Tuning a minibinder against a Butyrivibrio glycosyl transferase

The starting design is a helical, 93-residue minibinder that rests against a helical patch of a GT2 family glycosyl transferase from Butyrivibrio. None of these binders has been made or tested: structures and outcomes alike are computed.

Target sequence: MVTVFTPTYNRAYRLEQLYNSLKRQTSKDFEWIVINDGSTDNTNELFDVWLKEENDFPIIYKEVENGGKHRGINKAVQMASSDAFFIVDSDDYILDDAIEKVNRWFSQIADDDSFAAVSGLKSEPDMKPVGGYGKFEGEYVDCTNLQRHLYNLLDDKAEVYKTSILKKYPFPEFEGEKFVPESLIWDSIARDGYKIRWFNEIIYICEYLPDGLSASSDKKFMESPKGFIAYLNMLETVHDPREVDVFRLQFYQNIINTYGTDRLIEIINMANKMKEEQK

Starting binder: GKTAEEIKEEFEKIAEDFEEFREKYDNKDKYMLILAKAWQEVQKALKEDGEDPEEAAKELLEMIKEFLKKYFGDDFDYYFKILLYMLAKELDR

Residues numbered above 200 belong to the target, and all others named here to the binder. The binder's helix 2 lays M32, L33, L35 and A36 across a hydrophobic stretch formed by L249, Y252, L264 and I265, with polar contacts at either end. Helix 4 meets D245, V246 and L249, while F21 and Y25 lean on N269.

1. Problem: A36 sits against Y252, Q40 hydrogen-bonds to N257, and Y78 to D245. What do A36→D, Q40→L and Y78→N do together? Solution: The mutant ranks worse than the start and is dropped. It has no reliable pose; burying a charge or losing hydrogen bonds could be responsible.

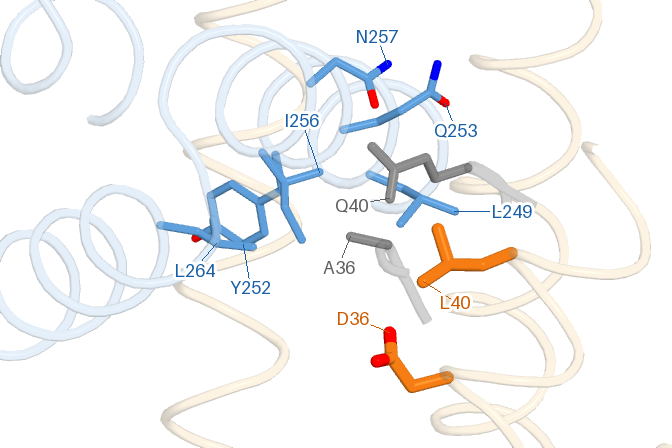
A36→D and Q40→L overlaid on the earlier pose near Y252 and N257, with old side chains gray, new ones orange and target residues blue. Here and below, any dashes link polar atoms that lie close in one sampled model; the text goes by what most predictions agree on, which may be fewer bonds.

2. Problem: K28, on helix 2, forms a salt bridge with D245. How does K28→H fare? Solution: It outperforms the start in silico and becomes the working design. H28 hydrogen-bonds to D245 and also touches R248. A largely neutral ring probably suits that neighboring arginine better than a positive lysine does.

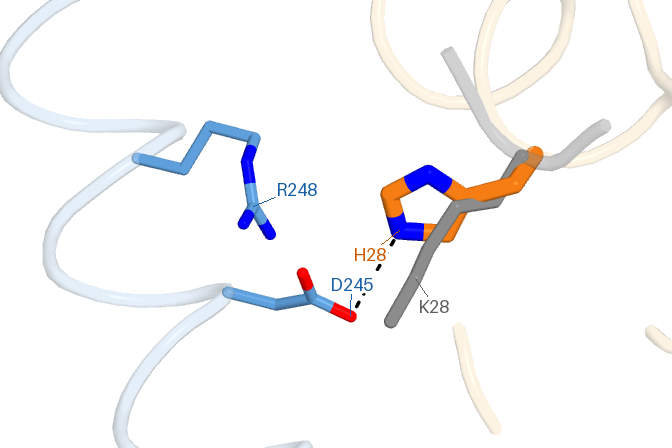
K28→H beside the target's D245 and R248.

3. Problem: W39 on helix 2 rests on Q253, and I82 on helix 4 touches R242. What happens with W39→L and I82→V? Solution: The pair is inferior by the score and is set aside. Both swaps shrink a side chain, but without a dependable pose this mutant alone cannot show which matters.

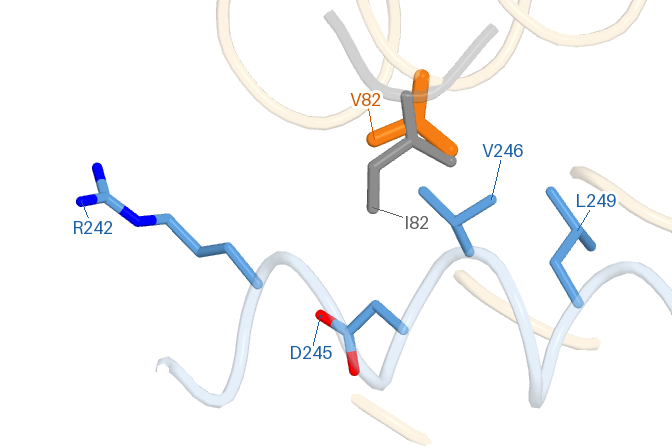
I82→V near R242, D245, V246 and L249.

4. Problem: Loop residue Y25 touches I268 and hydrogen-bonds to N269, W39 meets Q253, and Y85 meets V246. What about Y25→R, W39→Y and Y85→F? Solution: This mutant ranks far worse and cannot be placed with confidence. Arginine may sit poorly beside hydrophobic I268, though the swaps cannot be separated.

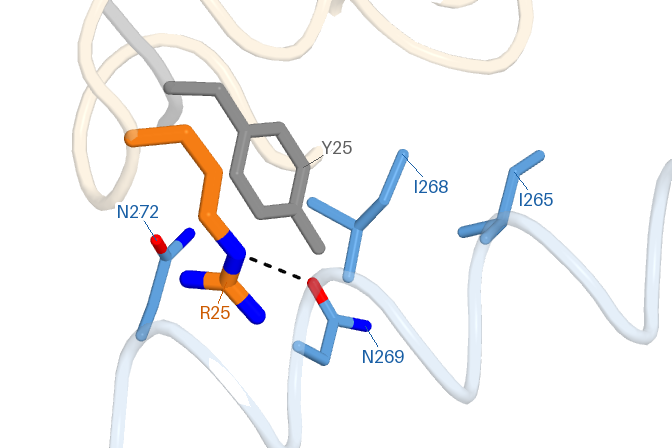
Y25→R with I265, I268, N269 and N272.

5. Problem: W39 lies against Q253. What does W39→L do alone? Solution: It ranks better and joins the working design. L39 keeps Q253 and adds L249, suggesting that a compact aliphatic side chain fits this spot. By inference, I82→V is the liability in mutant 3.

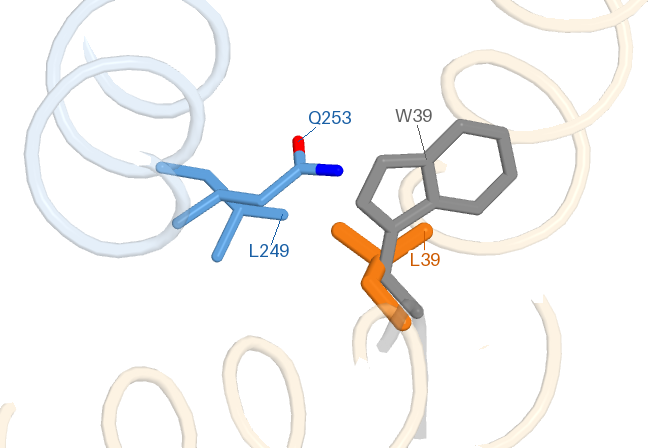
W39→L beside L249 and Q253.

6. Problem: Q40, on helix 2, touches I256 and hydrogen-bonds to both its backbone and N257. What comes of Q40→N? Solution: The mutant underperforms in silico, so glutamine stays. N40 holds only the bond to N257. One carbon shorter, it apparently cannot reach I256 in this setting.

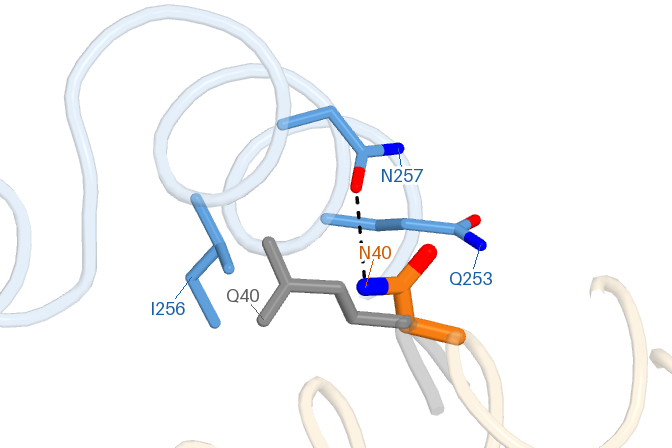
Q40→N among Q253, I256 and N257.

7. Problem: With Q40 still bridging I256 and N257, how does Q40→H compare? Solution: It also ranks worse than the working design. H40 lies against N257 and hydrogen-bonds to it, but again the I256 contacts vanish, which is the likely cost.

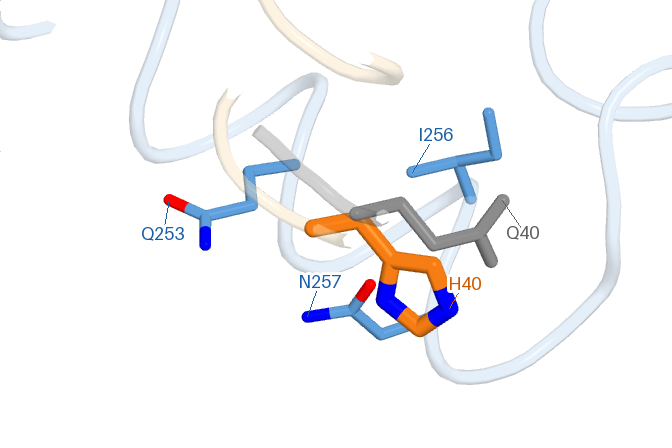
Q40→H among Q253, I256 and N257.

8. Problem: F18 on helix 1 has no consistent target contact, K37 leans on I256, and I82 grazes D245 and L249. What follows from F18→V, K37→H and I82→V? Solution: The result is far inferior by the score, with no trustworthy pose. I82→V is already suspect, and shrinking F18 might disturb the binder's own core.

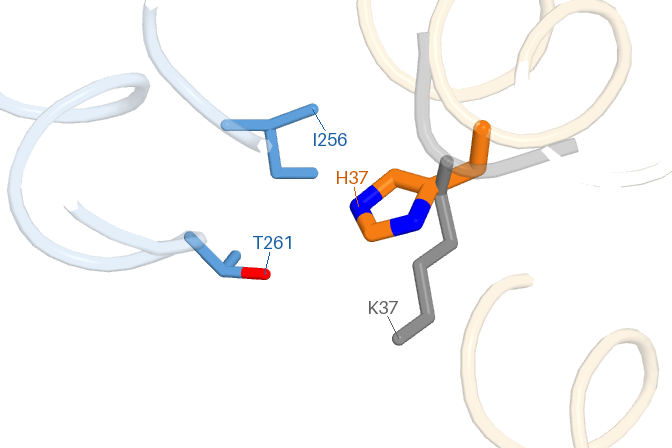
K37→H near I256 and T261.

9. Problem: L33 touches L264, I265 and I268, Q40 bridges I256 and N257, and Y85 covers V246. How do L33→I, Q40→H and Y85→T combine? Solution: They rank about level with the working design, which stays. I33 loses I265 and T85 makes no lasting contact, while H40 reaches both I256 and N257 and I82 picks up V246. The accompanying swaps seem to offset the cost of histidine alone.

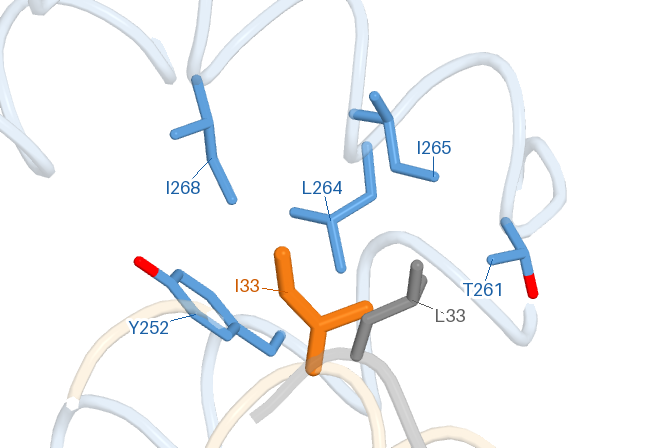
L33→I facing L264, I265 and I268.

10. Problem: I14, on helix 1, has no regular contact with the target. What does I14→Y change? Solution: It underperforms in silico and is discarded. Y14 gains a contact with T261, so the interface does not explain the result. The larger ring may crowd the binder's own helices.

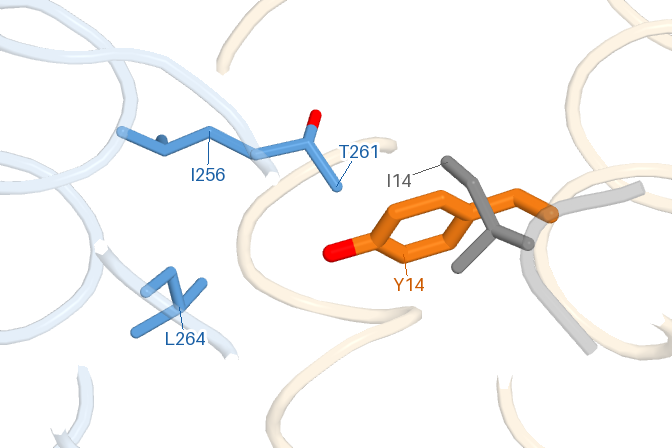
I14→Y near I256, T261 and L264.

11. Problem: Y25 hydrogen-bonds to N269, and Y85 rests on V246. Where do Y25→F and Y85→T lead? Solution: The mutant is superior by the score, and both swaps carry forward. F25 gives up the hydrogen bond but lies across I268, N269 and N272, while T85 still touches V246. Ring packing may matter more than the hydroxyl at position 25, though neither swap is isolated.

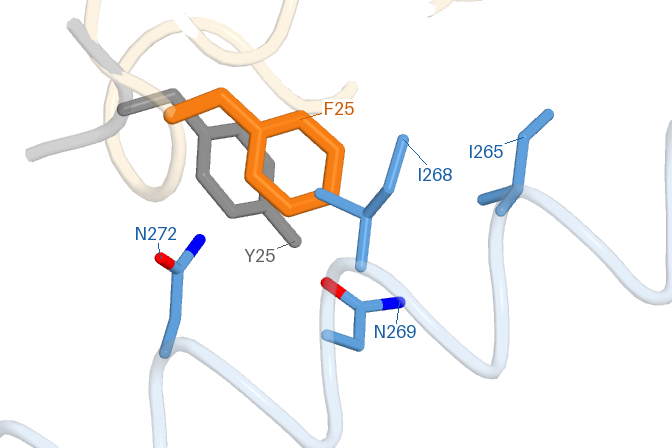
Y25→F with I265, I268, N269 and N272.

12. Problem: M32 nestles among D245, R248, L249 and Y252, and Q43 hydrogen-bonds to Q253. What is the effect of M32→Y and Q43→G? Solution: The mutant underperforms badly in silico and yields no reliable pose. A rigid ring may not fit where flexible methionine does, and glycine may destabilize helix 2.

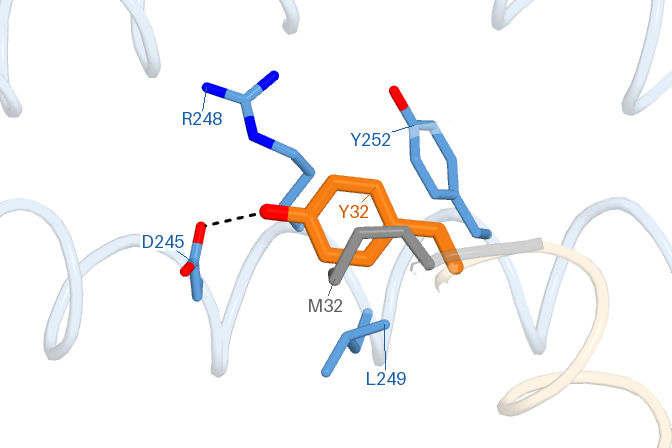
M32→Y amid D245, R248, L249 and Y252.

13. Problem: K81, on helix 4, lies against the similarly charged R242. How does K81→Y do? Solution: It ranks better and is kept. Y81 still contacts R242, so the gain probably comes from removing repulsion while offering the arginine an aromatic face.

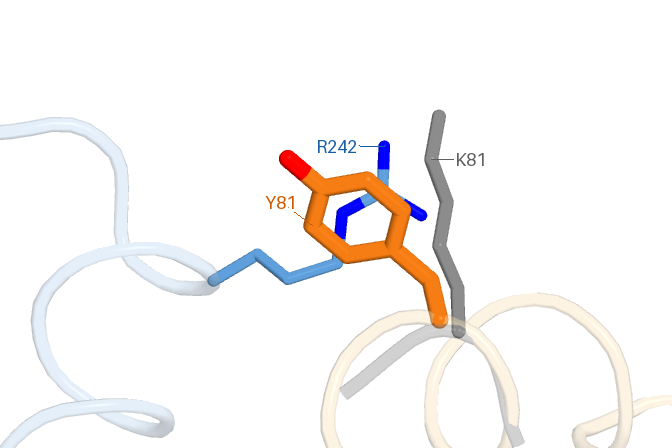
K81→Y beside R242.

14. Problem: Q40 bonds to I256 and N257, Q43 bonds to Q253, and M86 touches V246, L249 and Q250. What do Q40→N, Q43→L and M86→A produce? Solution: Together they outperform the working design in silico and replace it. N40 now hydrogen-bonds to Q253 and touches I256 and N257, while L43 rests on Q253. A86 keeps only L249, but K89 reaches V246 and Q250, and E90 hydrogen-bonds to Q250. Since Q40→N alone ranks worse, context seems to matter: leucine may free Q253 for asparagine, and alanine may let helix 4 settle closer.

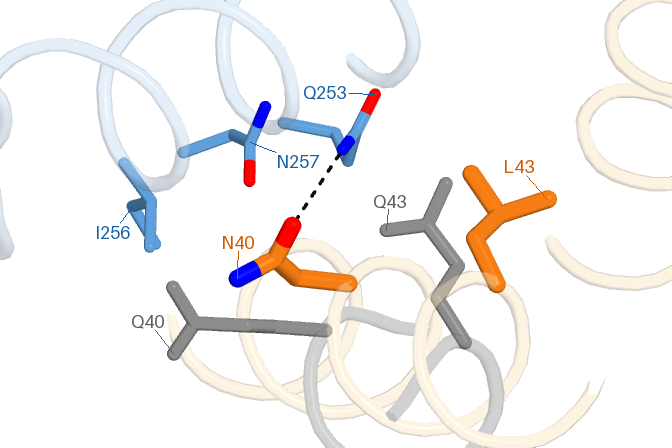
Q40→N and Q43→L with Q253, I256 and N257.

15. Problem: L43 rests on Q253. What happens with L43→E? Solution: By the score it is inferior, so leucine remains. E43 hydrogen-bonds to Q253, but K89 and E90 both lose Q250. The new bond apparently does not repay those losses.

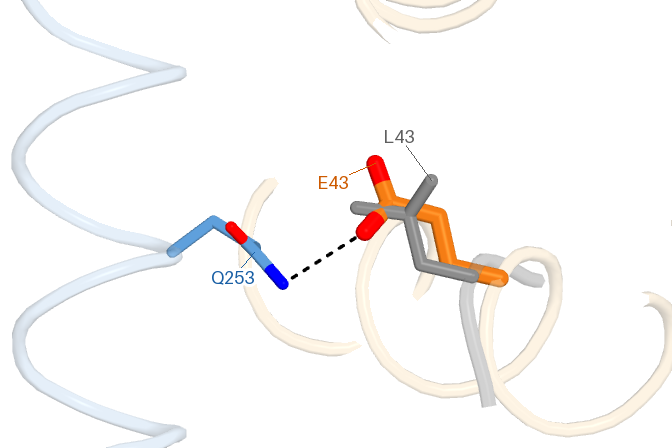
L43→E beside Q253.

16. Problem: I82 sits against D245, V246 and L249. How does I82→Y fare? Solution: It ranks far worse and is rejected. Y82 retains only V246, H28 loses its packing against D245 and R248, and L39 loses L249. The bulky ring probably pries the neighboring interface apart.

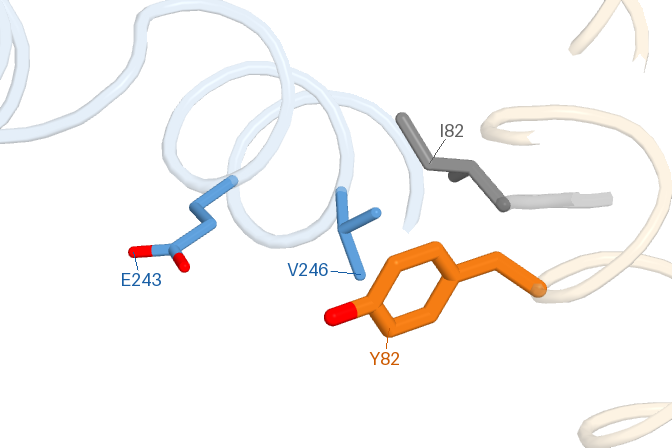
I82→Y near E243 and V246, with the old binder overlaid on the new pose.

The best design overall is mutant 14, which ranks far better than the start and has a confidently predicted interface. It carries Y25→F, K28→H, W39→L, Q40→N, Q43→L, K81→Y, Y85→T and M86→A.

Final binder: GKTAEEIKEEFEKIAEDFEEFREKFDNHDKYMLILAKALNEVLKALKEDGEDPEEAAKELLEMIKEFLKKYFGDDFDYYFYILLTALAKELDR

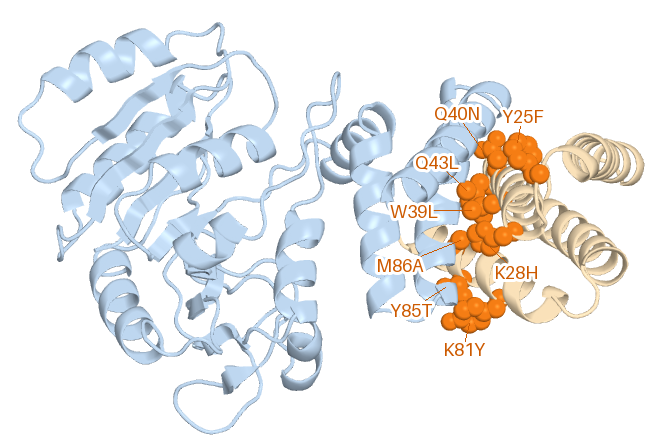
The final complex, with the target pale blue, the binder pale orange and side chains that differ from the start as orange spheres.

Against this target, the predictions favor a hydrophobic center on helix 2: flexible M32, small A36 and leucines at 33, 35 and 39, covering L249, Y252 and the patch from L264 to I268. Around it they favor histidine at 28 for D245, and tyrosine over lysine at 81 beside R242. On helix 4, Y78 hydrogen-bonds to D245, and isoleucine appears to be the size that fits at 82.

Other preferences emerge only as sets: F25 with T85, and N40 with L43 and A86, the latter set engaging Q253 and bringing K89 and E90 to Q250. The predictions disfavor tyrosine at 14 or 82, probably valine at 82, glutamate at 43, and lone swaps at 40 that give up I256. Less certainly, since these come with other swaps, they argue against charge at 25 or 36, a ring at 32 and glycine at 43.